The starting design was a 93-residue minibinder that sat against a DUF86 domain-containing protein from Bacillales through its third and fourth helices. All structures and binding outcomes described here were predicted by computation, and none was measured.

Target sequence: MYFVDRKRIEQVLTYMEEVTQYIESEPLLTDKKSGLALERAVAVLIESIIDVGNQLIDGFIMRDPGGYEDIIDILEDETVITGQECVELKRIIQLRKTLAYEYTTIDHQQLYQTVTEQLKGVKHFPQAVRVYLKNELGVITAFLPEEQ

Starting binder sequence: SAVRRETLQMLDDIAEEFGVDLSRLKRVVRNASMPVARMLRMRVRKLKRRFEEALEEGEAAGEGEEEQRERRAMIKHDLPIAFYILIKAAQRA

In silico complex, binder last:
Amino acid sequence: MYFVDRKRIEQVLTYMEEVTQYIESEPLLTDKKSGLALERAVAVLIESIIDVGNQLIDGFIMRDPGGYEDIIDILEDETVITGQECVELKRIIQLRKTLAYEYTTIDHQQLYQTVTEQLKGVKHFPQAVRVYLKNELGVITAFLPEEQ
Amino acid sequence: SAVRRETLQMLDDIAEEFGVDLSRLKRVVRNASMPVARMLRMRVRKLKRRFEEALEEGEAAGEGEEEQRERRAMIKHDLPIAFYILIKAAQRA
């Protein structure tokens, strides 16, 4: 299928909601184990945003991104997300460099503070995507069963 | 305008190659504001490139006549959905 796999996207969005709830509800600065859990949780959120963003860009024939942050700009241009959400999501995407390349010197307190400061945009992203899919695919869903 | 003419020519080429009806999307292109027409040109170019790449992949993989026919049928089947998406994008803009 060349457009969007709504079932796969919903699985990713649901998992993002679980991970953001985990970040908010658990003490993640108590020991080495919780610090590694925080790293993994943030890495998952970043990958999820990129994955969903690329699926929307490809499925809805949006302009090609010039880099990871440009994915977020495209989603704002297409009114998937608001300008404030764009700012917050870009700040989360920017942590990718830290987690991928600067992983030997991660300050977990700083990581946690940065993530929680921007978490509102990450928490709203799943619903923003669901609304976009509903609005843009209403007629098309007659051809592409949502659960398949 | 050159933007509209190029876009309409690409749509005519697609319609001829795949035997699809593009009347509605062509009307949208003709009636669009210039910013919307430029956006549609970009998206039609991207769509056309995707179909060209898909056909090239089949040729490079050495696909036989039946496999190539199936690939073309899949493209033809997806085209009305792609055009609906482009029309919706124009309406939203």

Binder helix 3 lay along the target's D58 to D64 stretch. Its R43, K46 and R50 formed salt bridges with target E78, D64 and D58, respectively, and its M42 rested on target R63. On helix 4, binder I81, A82, Y84, I85 and L86 covered a hydrophobic surface made of target F3, F60, I61, V139 and I140. Further along, binder K88 and R92 met target E136.

## Variant 1: K46->A

Binder K46 paired with target D64, lay against I61 and hydrogen-bonded to the M62 backbone. With alanine there, the variant underperformed the starting design in silico by a wide margin. A46 only grazed target M62 and D64, and some contacts shifted elsewhere. A methyl group probably lacks both the reach and the charge to hold this loop.

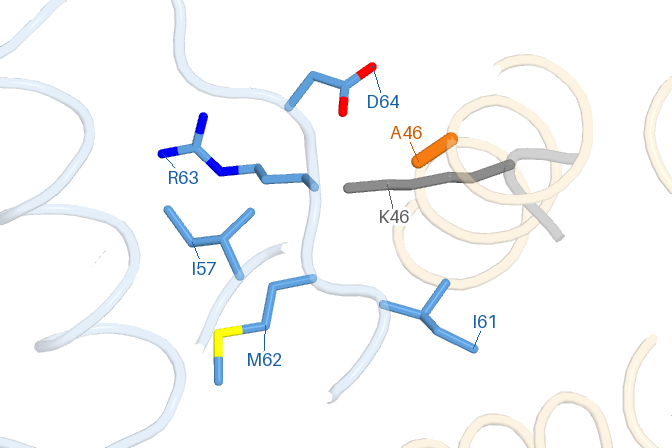
K46->A near target I61, M62 and D64, with the old side chain gray, the new one orange and target residues blue. In every panel, a dashed line is a polar contact in that particular model; the description keeps to bonds found in a majority of the models.

## Variant 2: K88->R

Binder K88 leaned on target E136 and hydrogen-bonded to the backbone of N135. The predicted effect of arginine was positive, and this variant became the parent, the design on which further substitutions were made. R88 traded those contacts for a salt bridge with target E136, which its longer, forked side chain may reach more easily.

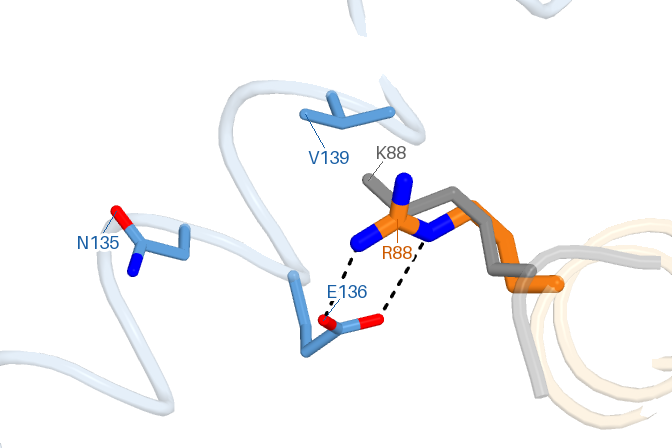
K88->R beside target N135, E136 and V139.

## Variant 3: K46->W + P80->E

In the parent, binder K46 bridged target D58 and D64, while binder P80 just brushed target L144. The pair was predicted to be very harmful. The binder could not be placed reliably on the target, leaving no contacts to interpret. A bulky, uncharged ring in the lysine's acidic site is a plausible cause.

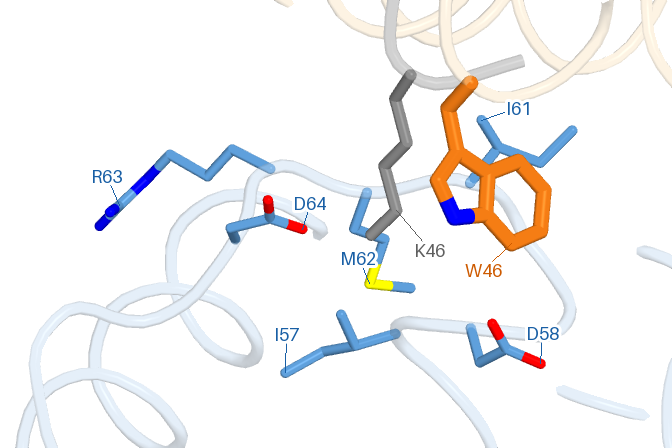
K46->W with target D58, I61, M62 and D64.

## Variant 4: P80->E + Y84->I

Binder P80 lay at the edge of target L144, and binder Y84 covered target V139, I140 and F143. The predicted effect was neutral, so the parent stayed. E80 remained peripheral, while I84 met target I140, F143 and L144, apparently exchanging one hydrophobic fit for another. The tolerance of E80 here points to W46 as the likelier problem in variant 3.

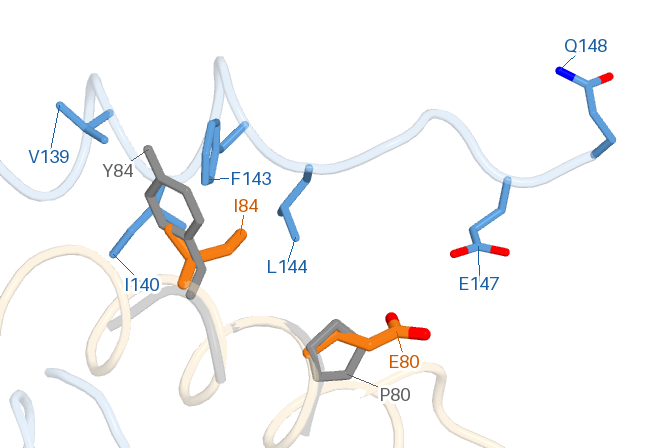
P80->E + Y84->I near target V139, I140, F143 and L144.

## Variant 5: R50->M

Binder R50 donated a hydrogen bond to the backbone of target D58 in the parent. Methionine was expected to help and was carried forward. M50 made only glancing contact with target D58, so the contacts do not readily explain the gain. An uncharged side chain may be easier to accommodate beside the hydrophobic surface.

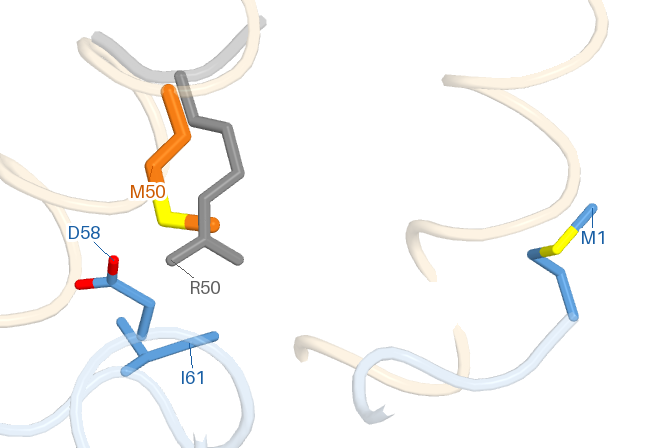
R50->M with target M1, D58 and I61.

## Variant 6: K46->R + R88->K

Binder K46 engaged target D58, D64 and the backbones of I57 and M62, while binder R88 paired with target E136. Although both charges were preserved, the variant badly underperformed in silico. R46 kept the lysine's polar partners, and K88 still formed its salt bridge, so lost contacts do not account for the drop. Undoing the favorable substitution at 88 may have contributed.

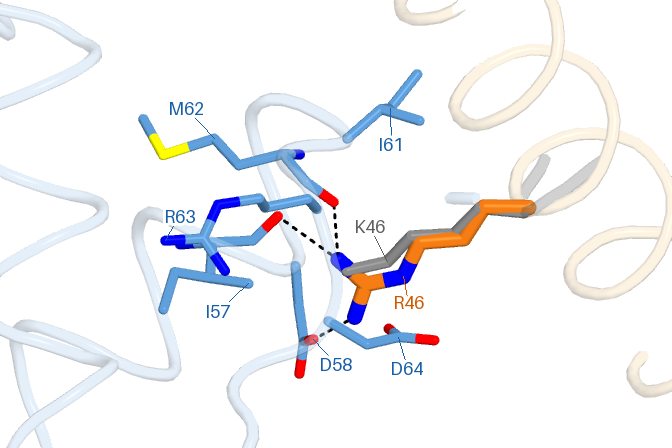
K46->R among target I57, D58, M62 and D64.

## Variant 7: L22->A

L22, in a binder loop, had no consistent contact with the target. Trimming it was predicted to be harmless, and the parent was retained. A22 also stayed off the interface, which probably explains the indifference.

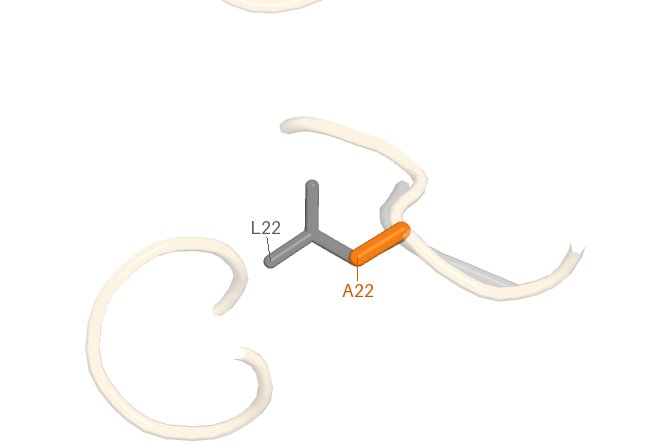
L22->A, with no target residue near enough to show.

## Variant 8: A54->D + Y84->A

Binder A54, on helix 3, had no regular target partner, whereas binder Y84 lay across target V139, I140 and F143. This variant outperformed the parent in silico, and both substitutions were kept. D54 stayed free of the target, and A84 touched only target F143. Elsewhere, binder I85 gained target I61, binder I87 reached target F143, and binder R92 hydrogen-bonded to the target E78 backbone. Removing the ring may have let helix 4 settle more snugly, but neither substitution was tested alone.

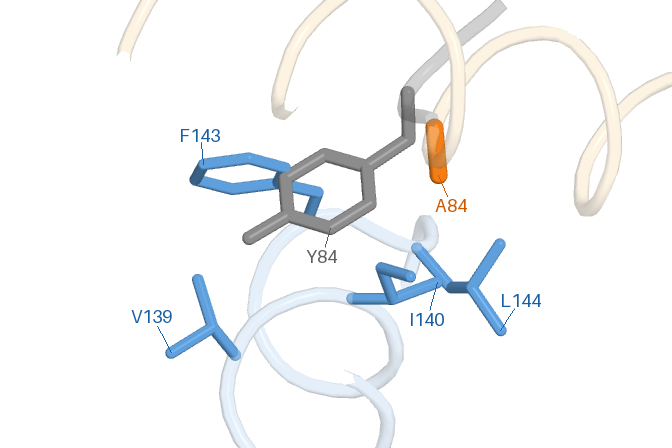
Y84->A facing target V139, I140, F143 and L144.

## Variant 9: L47->K + R88->P

Binder L47 rested on target I61. Binder R88 by now lay along target V139, I140 and F143 as well as pairing with E136. The predicted effect was strongly negative, and no dependable binding arrangement emerged. Lysine could put a charge against a hydrophobic residue, and proline could distort helix 4 while removing a salt bridge. Either might suffice.

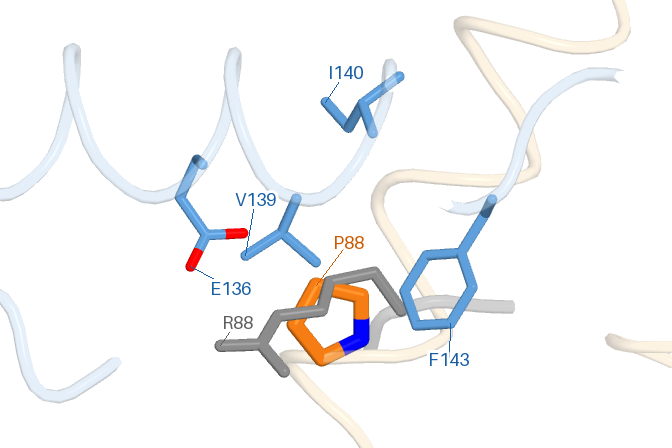
R88->P with target E136, V139, I140 and F143.

## Variant 10: M74->W

Binder M74, on helix 4, made no lasting target contact. Tryptophan was expected neither to help nor to hurt and was not adopted. Even this large ring found no steady partner, suggesting that the position lies outside the interface.

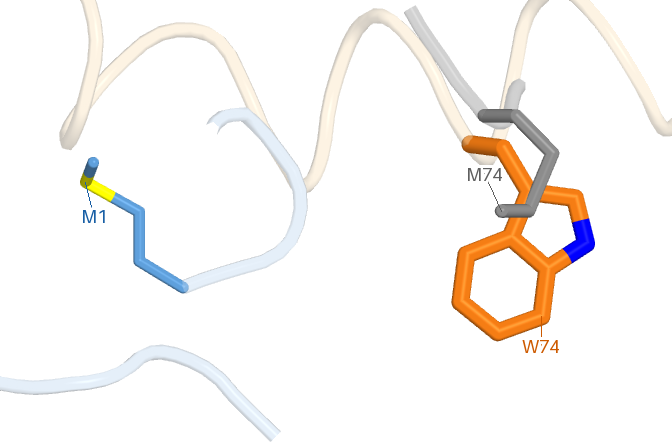
M74->W near target M1.

## Variant 11: I81->W + I85->Y

Binder I81 touched target M1, F3 and L144, and binder I85 nestled among target F3, F60, I61 and I140. The aromatic pair underperformed in silico. W81 met target Y2 and I140 instead, and Y85 retained only F60 and I140. Both had left target F3, suggesting that together the rings were too bulky to fit as the isoleucines had.

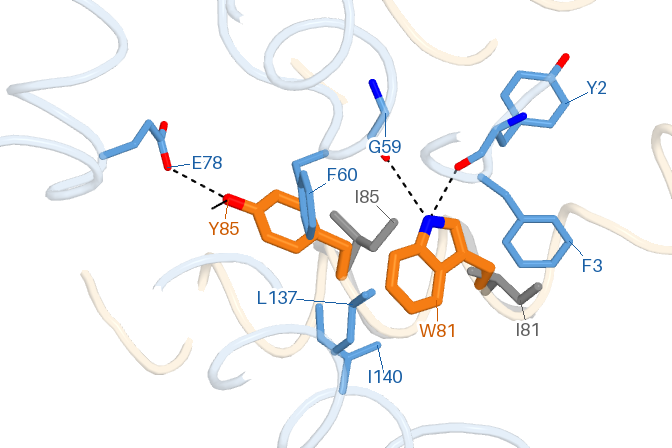
I81->W + I85->Y among target Y2, F3, F60 and I140.

## Variant 12: I81->R

This substitution changed only binder I81, the neighbor of target M1, F3 and L144. Arginine performed on a par with the parent in silico and was not kept. R81 held on to target F3 alone, perhaps using its aliphatic stem while the charge stayed in solvent.

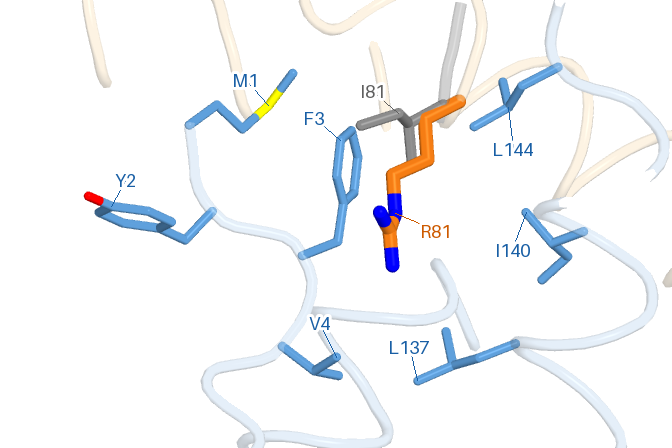
I81->R with target M1, F3 and L144.

## Variant 13: K46->R

Binder K46, which linked target D58 and D64 with the I57 and M62 backbones and lay on I61, was now exchanged for arginine by itself. The change was expected to hurt severely. R46 preserved the salt bridges and backbone hydrogen bonds, though it leaned on target I57 instead of I61. Such similar contacts hardly explain the loss, but the site may suit a compact ammonium group better than a broad guanidinium. This substitution could also account for much of the drop in variant 6.

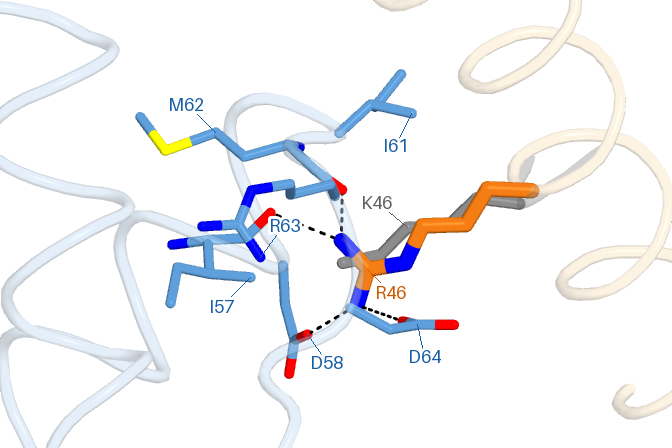
K46->R beside target I57, D58, I61, M62 and D64.

## Variant 14: M42->L + K46->A

Binder M42 lay against target R63, next to the network that binder K46 formed around target D58 and D64. Together the substitutions were predicted to be highly harmful. L42 maintained the R63 contact, but A46 lost the salt bridges and hydrogen bonds. Given variant 1, removal of the lysine was the likely cause.

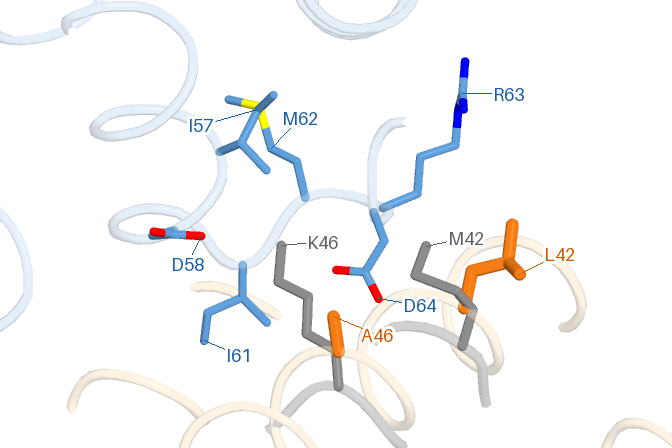
M42->L + K46->A along target D58, M62, R63 and D64.

## Variant 15: R49->N + R92->Y

Binder R49 paired with target D64, while binder R92 bridged target E78 and E136 and hydrogen-bonded to T79. Replacing both had a large negative predicted effect. Neither N49 nor Y92 kept a stable hold on the target. The loss of charge pairing probably mattered, although the share of each position is unknown.

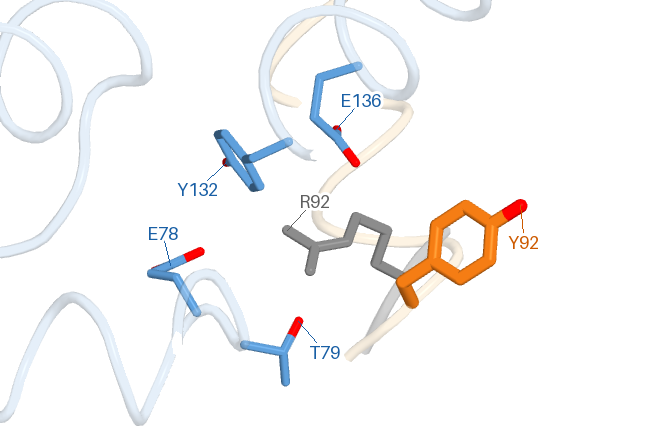
R92->Y near target E78, T79, Y132 and E136.

## Variant 16: P35->A + Q68->R

Binder P35 on helix 3 and Q68 on helix 4 both sat away from the target. The pair was predicted to be harmless but offered no gain, so the parent stood. A35 and R68 likewise made no steady contact, consistent with positions outside the binding face.

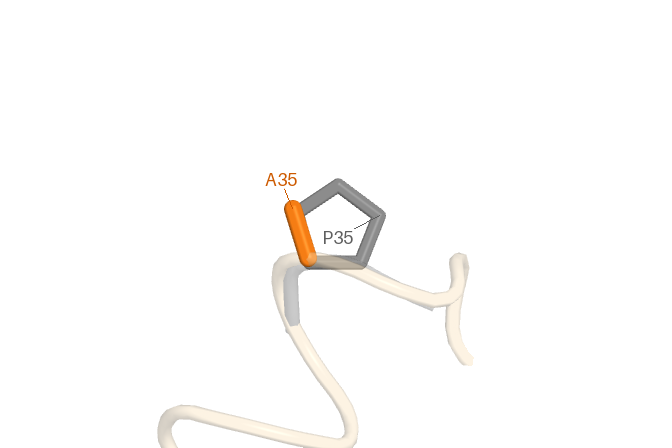
P35->A, with no target residue within drawing range.

## Variant 17: I85->Q + I87->V

Binder I85 contacted target F3, F60, I61 and I140, and binder I87 touched target F143. This combination was expected to hurt. V87 still reached F143, whereas Q85 gained a hydrogen bond to the target G59 backbone and lost F3 and I61. A polar amide in this hydrophobic site seems the likelier cause, though it was not tested separately.

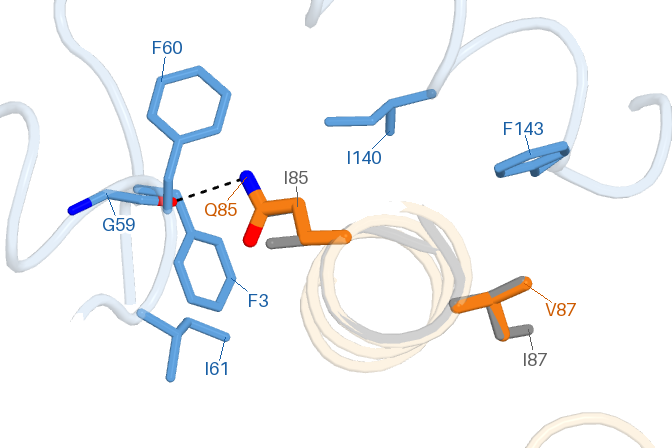
I85->Q + I87->V with target F3, G59, F60, I61 and F143.

## Variant 18: I81->M

Methionine replaced binder I81 against target M1, F3 and L144. The predicted effect was negligible, and the parent remained. M81 kept target F3 and L144. As with arginine, a flexible chain that still reached F3 appeared to be enough.

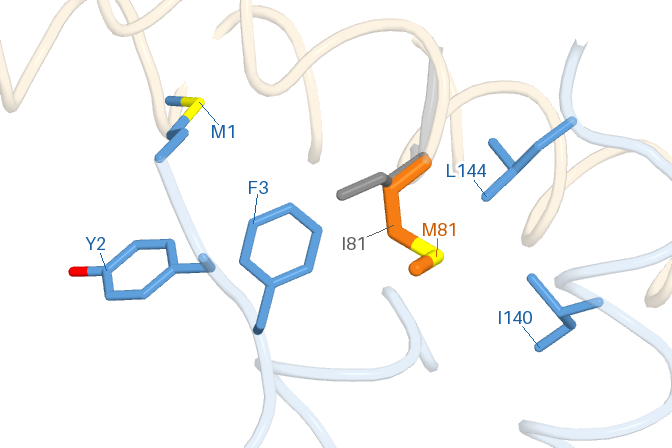
I81->M near target M1, F3 and L144.

## The resulting design

The best design overall was variant 8, carrying R50->M + A54->D + Y84->A + K88->R relative to the start, which it far outperformed in silico. Its interface was confidently modelled, with binder M50 now resting on target F3.

Final binder sequence: SAVRRETLQMLDDIAEEFGVDLSRLKRVVRNASMPVARMLRMRVRKLKRMFEEDLEEGEAAGEGEEEQRERRAMIKHDLPIAFAILIRAAQRA

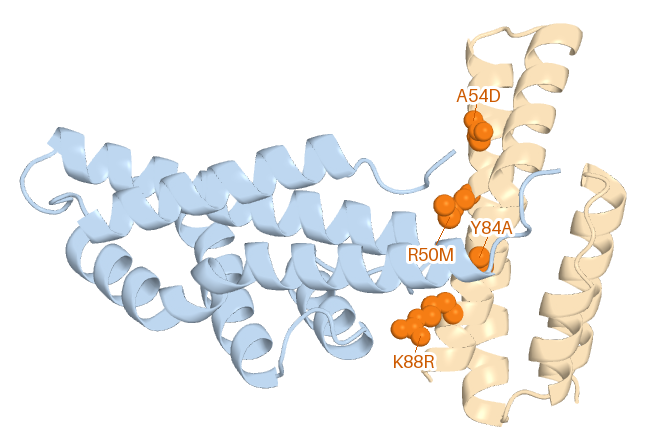
The whole final complex, with the target pale blue, the binder pale orange and side chains that differ from the start as orange spheres.

## What the target wants from a binder

The predictions favor a hydrophobic center flanked by positive charges. The clearest preference is for lysine at binder position 46, facing target D58, D64 and the neighboring backbone. Every variant with alanine, tryptophan or even arginine there fared far worse. Arginine is favored over lysine at binder 88, opposite target E136. Binder R49 and R92, tested only together, are best kept for target D64, E78 and E136.

In the center, the predictions favor isoleucine at binder 85, against target F3, F60, I61 and I140, and methionine over arginine at binder 50. Binder 81 accepts varied side chains that still reach target F3, and binder 84 can be small, at least alongside D54. Combinations to avoid in the binder are large aromatics at both 81 and 85, glutamine at 85 with valine at 87, and lysine at 47 with proline at 88.